The starting design is a 67-residue minibinder that sits against its target, an effector-binding domain-containing protein from Actinomycetes, mainly through a loop and its second and fourth helices. All structures and effects described here come from computation, and no binding was measured.

Target sequence: MNAQITTKQTDSLTIAGLTATAPDASRRSTGAVVQSLFGQVIDHMEAAGADRTTPIAHYVPDPDTPEVHITAGYAVPNGSVPGLEPHTLPPTQVASTIHQGAMATISTAYQALATWATANNRQHPLTSPTWREHYLEATGPDNSPWLVELQLELP

Starting binder sequence: MTKEERLKKAFKKLEKDLKGFKPSPSMFREVLNQSDEVLEKVIEAIENSDYEEANNLLNYVLVQKRR

In silico complex, binder last:
Amino acid sequence: MNAQITTKQTDSLTIAGLTATAPDASRRSTGAVVQSLFGQVIDHMEAAGADRTTPIAHYVPDPDTPEVHITAGYAVPNGSVPGLEPHTLPPTQVASTIHQGAMATISTAYQALATWATANNRQHPLTSPTWREHYLEATGPDNSPWLVELQLELP
Amino acid sequence: MTKEERLKKAFKKLEKDLKGFKPSPSMFREVLNQSDEVLEKVIEAIENSDYEEANNLLNYVLVQKRR
Repeated sequence: MNAQITTKQTDSLTIAGLTATAPDASRRSTGAVVQSLFGQVIDHMEAAGADRTTPIAHYVPDPDTPEVHITAGYAVPNGSVPGLEPHTLPPTQVASTIHQGAMATISTAYQALATWATANNRQHPLTSPTWREHYLEATGPDNSPWLVELQLELP
Repeated sequence: MTKEERLKKAFKKLEKDLKGFKPSPSMFREVLNQSDEVLEKVIEAIENSDYEEANNLLNYVLVQKRR
């Protein structure tokens, strides 16, 4: 089954979230940080009575170290949530694919994006790429537990 | 041991073993609110030190859309 990869121009998007740093880009390191962030963000959202919309994670590799700066949060069209920071995802061009299935296979989707970027001469020449995850649907007793849009920011 | 007690013990193990992991009240509650099948998968992954699976399952549980 071939991943469907499209390119698109994103709009500016602001999330209410929290930011922390993972020591490297491995899924062990980034996974531990991002789930801890979502837990904390959910605590703040519930304390404020704020509706949880689309969960979003933004991964920004540090230019000088192996570290990855991670922001996790929820889109907030009209304001702030106490205890959370506004974080704006800038408009940019992305290679996008939608992963539907077990989270254990998400690395295959990331590999497809990386392969596509290399084949299309859209890999970053000097830095690791920035990427985003939009969690569209994670649901239902009889369905795949995930529907996640993966977005690789393009040079 | 109750499901709550098993999960609390599992989270203590994960916090000890996985640098950067910080459990929260919402994380605990959201896992407990899963079906027995998902809850057991989370606990077993942690007990077996399968940290990639544990991270994947916790992320799934936390980012589920709530209506």

The binder loop spanning L18 to S24 follows the target helix that carries A32, Q35, S36 and G39. Binder helix 2 meets target I42, D43 and E46, while helix 4 runs from target R28 to a hydrophobic patch of target F38, P55, Y135 and W146. Below, residues belong to the binder unless marked as the target's.

The first candidate carries S24->N, Y51->Q and R66->Q. In the parent sequence, S24 rests on target G39, Y51 lies against target R28, and R66 pairs with target E46 while close to target R52. Following these substitutions, the complex shows essentially unchanged predicted binding. N24 adds a hydrogen bond to the target G39 backbone, Q51 keeps its contact, and Q66 trades the salt bridge for a backbone hydrogen bond with target R52. Gains and losses may cancel, and the parent is retained.

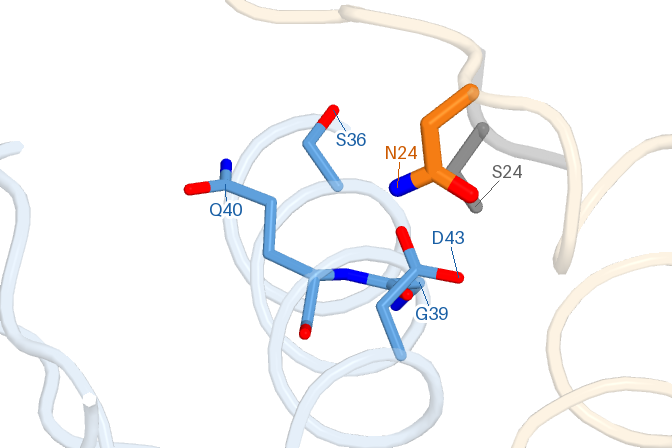
S24->N, with the old side chain gray, the new one orange, and target S36, G39, Q40 and D43 blue. These views use one predicted model apiece and draw its polar contacts as dashes; a bond that most other predictions lack is treated as absent in the text.

K22->G and V63->I alter a loop residue with a backbone hydrogen bond to target S36 and a valine seated in the hydrophobic patch. Predicted binding after these substitutions is far weaker, and the binder cannot be reliably placed. A looser loop or a crowded patch could be responsible.

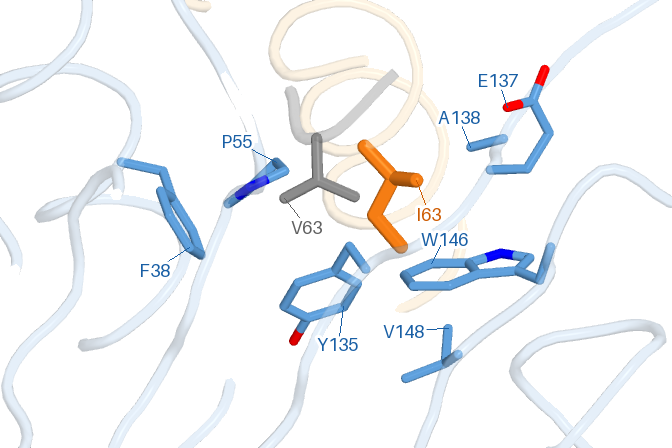
V63->I laid onto the parent's pose, near target F38, P55, Y135 and W146.

The next candidate combines E30->L, E53->R and N55->H. E30 pairs with target R52 but lies near the like-charged target E46, E53 grazes target A104, and N55 contacts target R28, G31 and Q35. This variant shows better predicted binding and becomes the parent sequence. L30 rests against target I42, R53 and the unchanged K41 form salt bridges with target D142, and H55 keeps the contacts with target G31 and Q35. Better charge matching and added hydrophobic contact plausibly help, although the contributions cannot be separated.

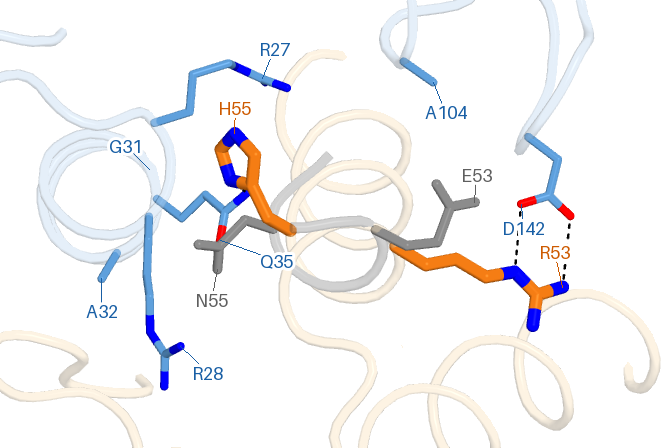
N55->H and E53->R, with target R28, G31, Q35, A104 and D142.

N33->S and A54->S change positions in helices 2 and 4 that have no lasting contact with the target. The computed consequence is preserved binding. Neither serine engages the target, which probably explains the tolerance, and neither is carried forward.

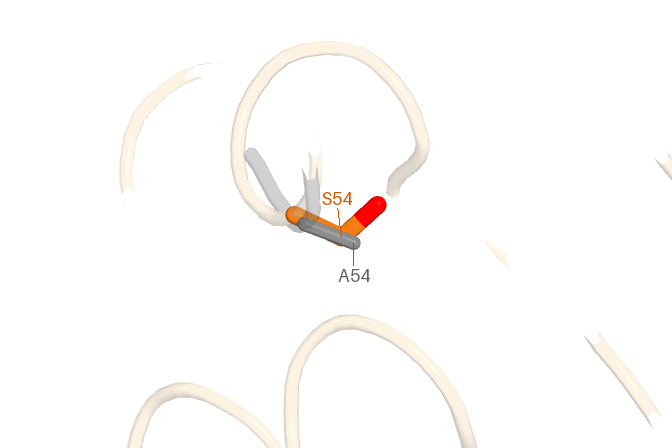
A54->S, with no target residue close enough to be drawn.

K19->A and F21->A shorten two loop side chains, of which K19 only brushes target A32 and F21 lies against it. The prediction for this pair is greatly reduced binding, with no well-defined placement. Losing the aromatic ring may unseat the loop, though an effect of the lysine cannot be excluded.

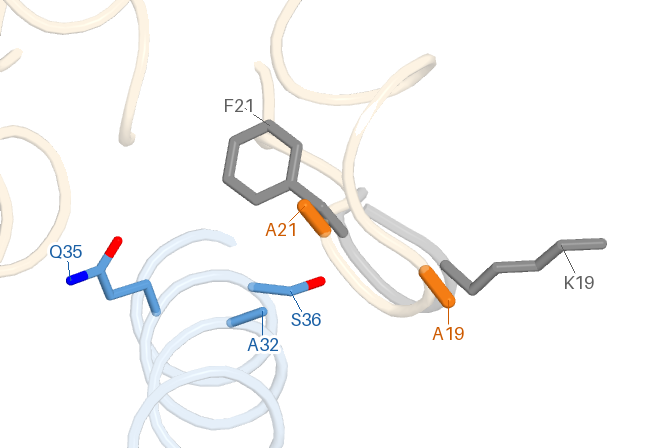
F21->A and K19->A, with target A32, Q35 and S36.

The binder is next altered by G20->K and V63->D. G20 makes a backbone hydrogen bond to target S36, and V63 occupies the hydrophobic patch. The modelled grip is greatly loosened, and the binder's position becomes uncertain. Burying a carboxylate among nonpolar groups is probably costly, and lysine may also disfavor a loop shape open to glycine.

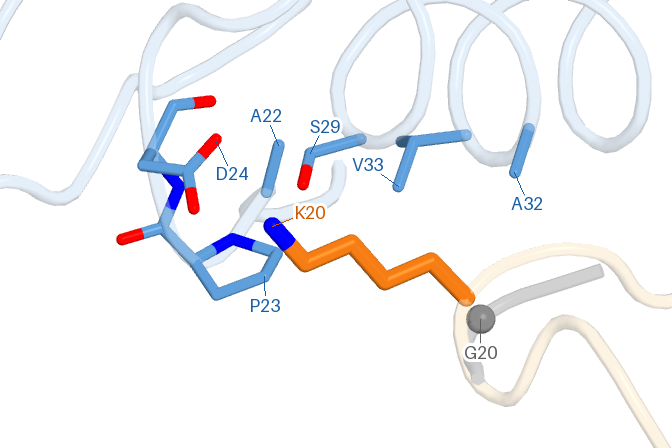
G20->K laid onto the parent's pose, near target P23, D24, A32 and V33.

K41->Q, K65->Y and R66->E replace three basic residues. K41 pairs with target D142, K65 lies on target T53 and T54, and R66 sits against target R52. Following these substitutions, the complex shows impaired predicted binding. Y65 extends to target P55, but Q41 scarcely reaches target D142, and E66 makes no stable contact despite the opposite charge of target R52. The lost salt bridge may outweigh the added packing.

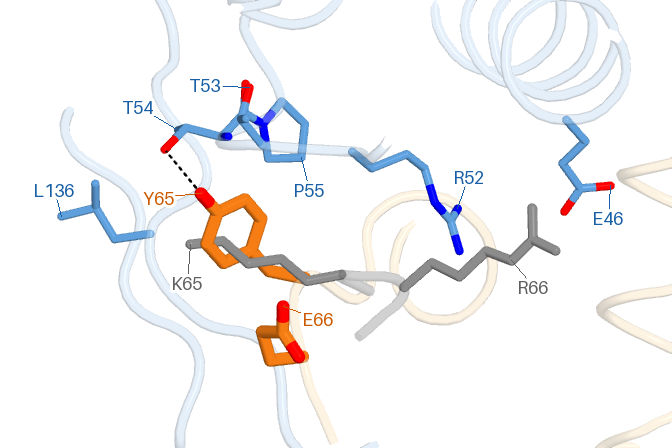
K65->Y and R66->E, with target E46, R52, T53, T54 and P55.

Another candidate joins L18->F, F21->M and R66->Q. L18 touches target R28 and A32, F21 also touches target A32, and R66 adjoins target R52. Computed binding after these changes is much weaker, and no dependable arrangement emerges. Because R66->Q appeared earlier in a neutral candidate, reshaping the loop's hydrophobic pair is the likelier cause.

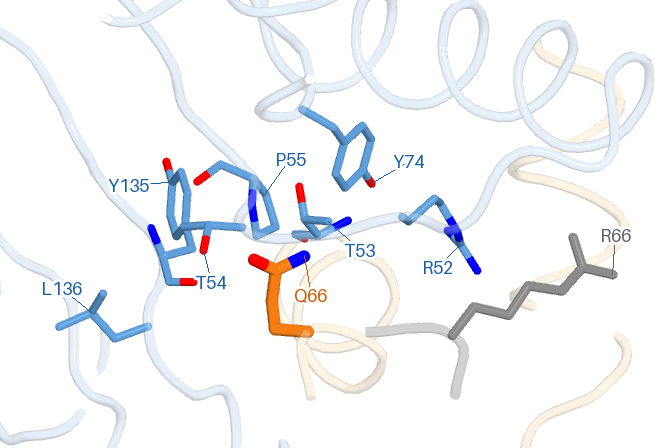
R66->Q laid onto the parent's pose, near target R52, T53, T54 and P55.

S26->N, R53->N and L62->V span both contacting helices. S26 hydrogen-bonds to target D43 and E46, R53 pairs with target D142, and L62 contacts target Q35 and Y74. The variant shows far poorer predicted binding, without a settled docking position. Disturbed hydrogen bonds, the missing charge and the shorter reach of valine could each contribute.

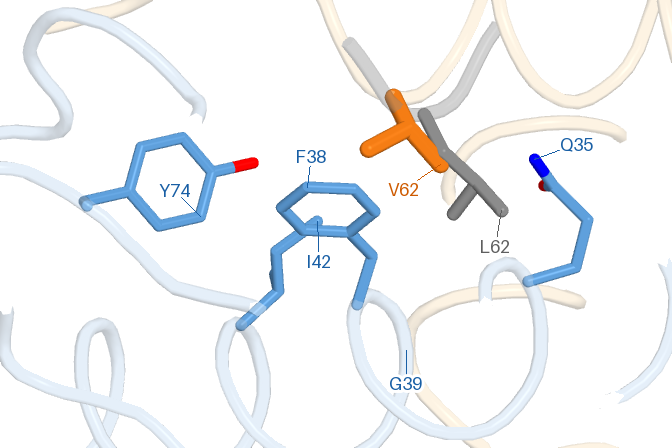
L62->V, with target Q35, F38, G39, I42 and Y74.

F21->S, K22->N and Y60->F are tried together. F21 rests on target A32, K22 has its backbone hydrogen bond to target S36, and Y60 lies across target A138, G140, P141 and W146. The predicted consequence is severely weakened binding, leaving the new contacts unresolved. This fits the earlier losses in candidates that replace F21, although each also carries other changes.

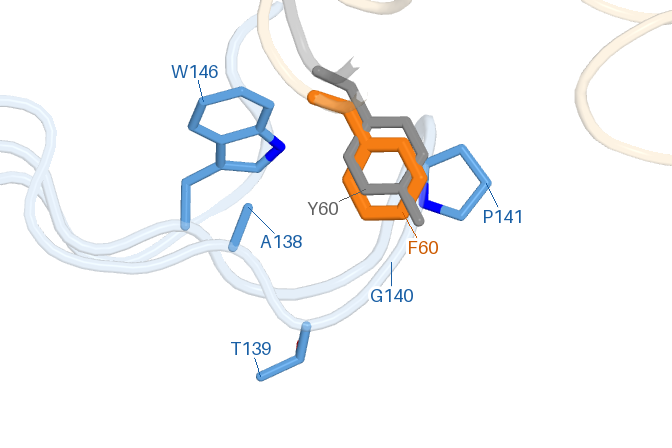
Y60->F, with target A138, G140, P141 and W146.

The next substitutions are P25->E, R53->F and H55->Y. P25 lightly touches target D43, R53 pairs with target D142, and H55 sits against target G31 and Q35. The prediction is sharply reduced binding, with no reliable placement. Possibly glutamate is repelled by target D43, the salt bridge is missed, or tyrosine is too large to lie so near the target helix.

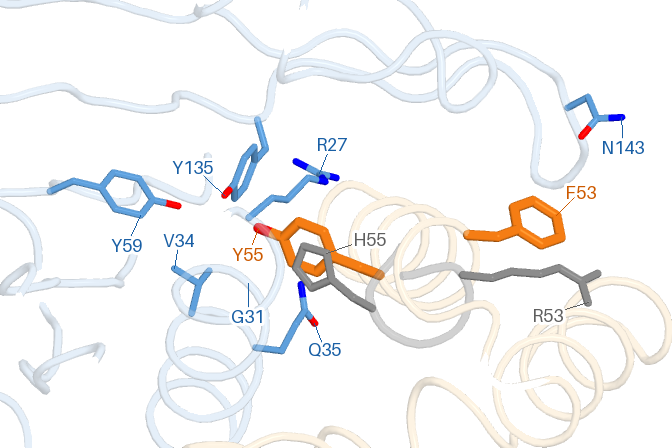
H55->Y and R53->F, with target R27, G31, V34, Q35 and N143.

The binder is then altered by S24->T, H55->Y and N56->T. S24 hydrogen-bonds to the target G39 backbone, H55 to target Q35, and N56 to target R27 while touching target M103. Its predicted grip is much looser, and its orientation is undetermined. The recurrence of H55->Y suggests a size limit there, but either branched threonine might also disrupt a polar contact.

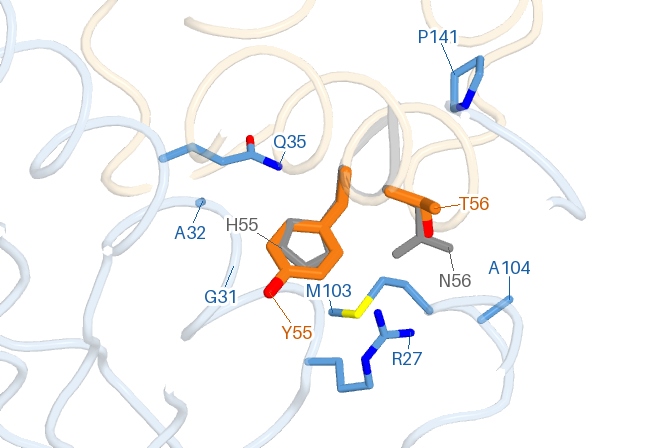
H55->Y and N56->T, with target R27, G31, Q35 and M103.

H55->D, L62->T and V63->Y all fall in helix 4, where H55 and L62 contact target Q35 and V63 sits in the hydrophobic patch. Following these substitutions, the complex shows impaired modelled binding. The structure is too uncertain to supply a reason, though threonine offers less nonpolar surface than leucine and tyrosine may overfill the valine's space.

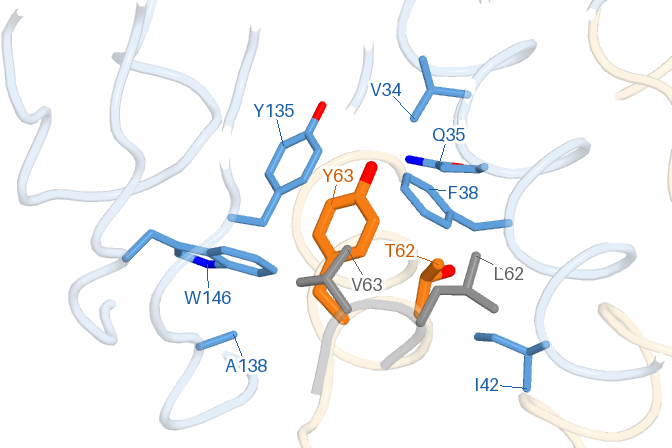
V63->Y and L62->T, with target Q35, F38, I42, Y135 and W146.

N33->S is now paired with N59->L. N33 has no persistent target contact, and N59 touches target W146. Predicted binding after these substitutions is far stronger, and the candidate becomes the parent sequence. L59 nestles among target F38, Y135 and W146, and L62 picks up target I42. S33 remains out of contact and was earlier part of a neutral pair, so the gain probably reflects a nonpolar side chain replacing an amide among aromatic rings, although N59->L is not tested alone.

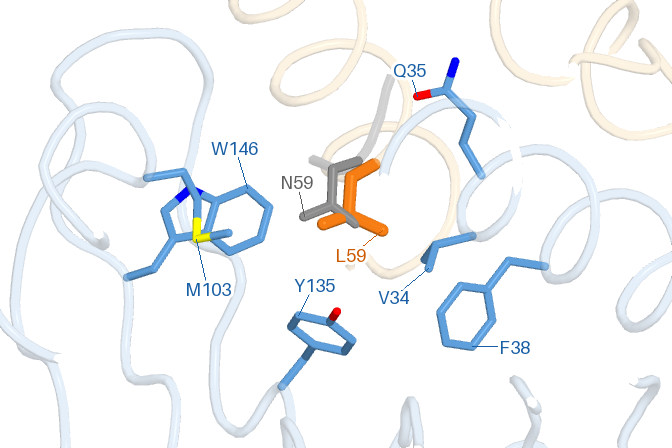
N59->L, with target V34, F38, M103, Y135 and W146.

On this parent, L18->K, Y60->F and L62->V are introduced. L18 lies on target R28 and A32, Y60 on target A138, G140, P141 and W146, and L62 on target Q35, F38 and I42. The variant shows much poorer computed binding. F60 keeps the tyrosine's partners, but K18 hardly reaches the target, V62 exchanges target Q35 for target P55, and F21, M27 and Y51 lose contacts. This suggests poorer seating along the target helix.

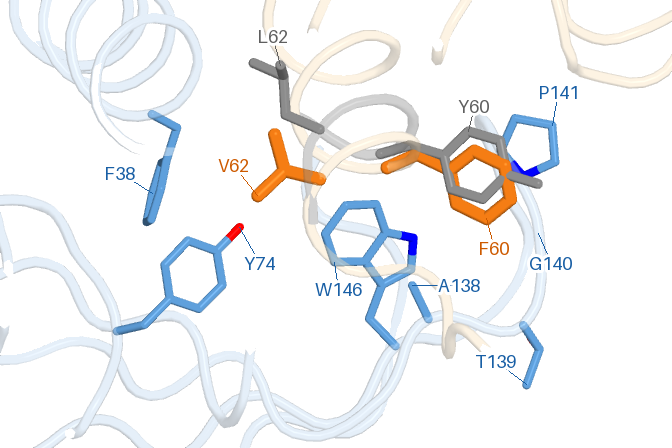
Y60->F and L62->V, with target F38, Y74, A138, P141 and W146.

E52->M, Y60->K and V63->I change helix 4. E52 forms a salt bridge with target R27, Y60 covers the target loop around P141, and V63 touches target F38, P55 and W146. The predicted consequence is greatly weakened binding. M52 still touches target R27, K60 adds a hydrogen bond to the target S144 backbone, and I63 also reaches target Y135 and A138. However, the salt bridge and the N56 hydrogen bond to target R27 disappear, and L30 and L62 lose hydrophobic contacts, which may outweigh the additions.

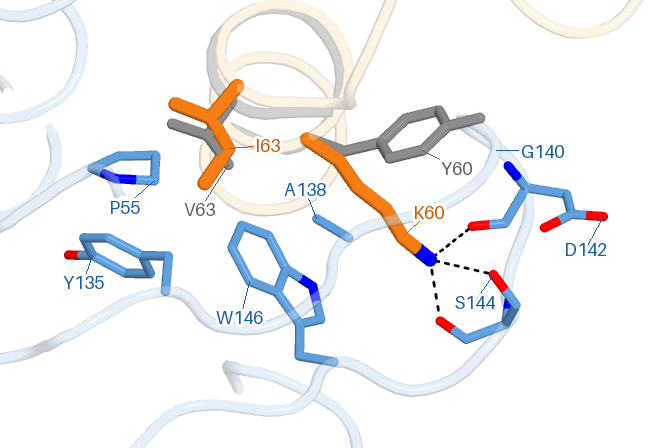
Y60->K and V63->I, with target P55, Y135, A138, S144 and W146.

The best design overall carries E30->L, N33->S, E53->R, N55->H and N59->L, and is predicted to bind far better than the starting design, through a confidently modelled interface.

Final binder sequence: MTKEERLKKAFKKLEKDLKGFKPSPSMFRLVLSQSDEVLEKVIEAIENSDYERAHNLLLYVLVQKRR

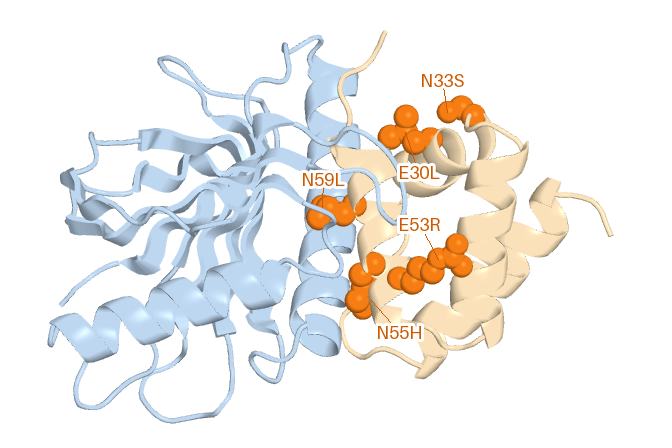
The final complex, with the target pale blue, the binder pale orange, and side chains that differ from the start as orange spheres.

The predictions favor a binder that presents aliphatic side chains to the target's hydrophobic surface: L59 and V63 against the patch around target F38 and W146, and L30 and L62 against target I42. Beside this core, Y60 covers target P141, while hydrophobic L18 and F21 and the backbone hydrogen bonds of G20 and K22 hold the loop along the target helix. Compact polar residues suit positions 24, 26, 55 and 56, which hydrogen-bond to target G39, D43, Q35 and R27, respectively. At the rim, the favored charges are complementary, with K41 and R53 facing target D142, E52 facing target R27, and R29 facing target E46.

The predictions disfavor candidates that replace L18, F21 or Y60, shorten L62, put a larger or charged residue at 63, place tyrosine at 55, or remove the salt bridges to target D142 or R27. These cautions are inferences, since every such substitution comes with others. Positions 33, 51 and 54 appear more tolerant of the changes tried.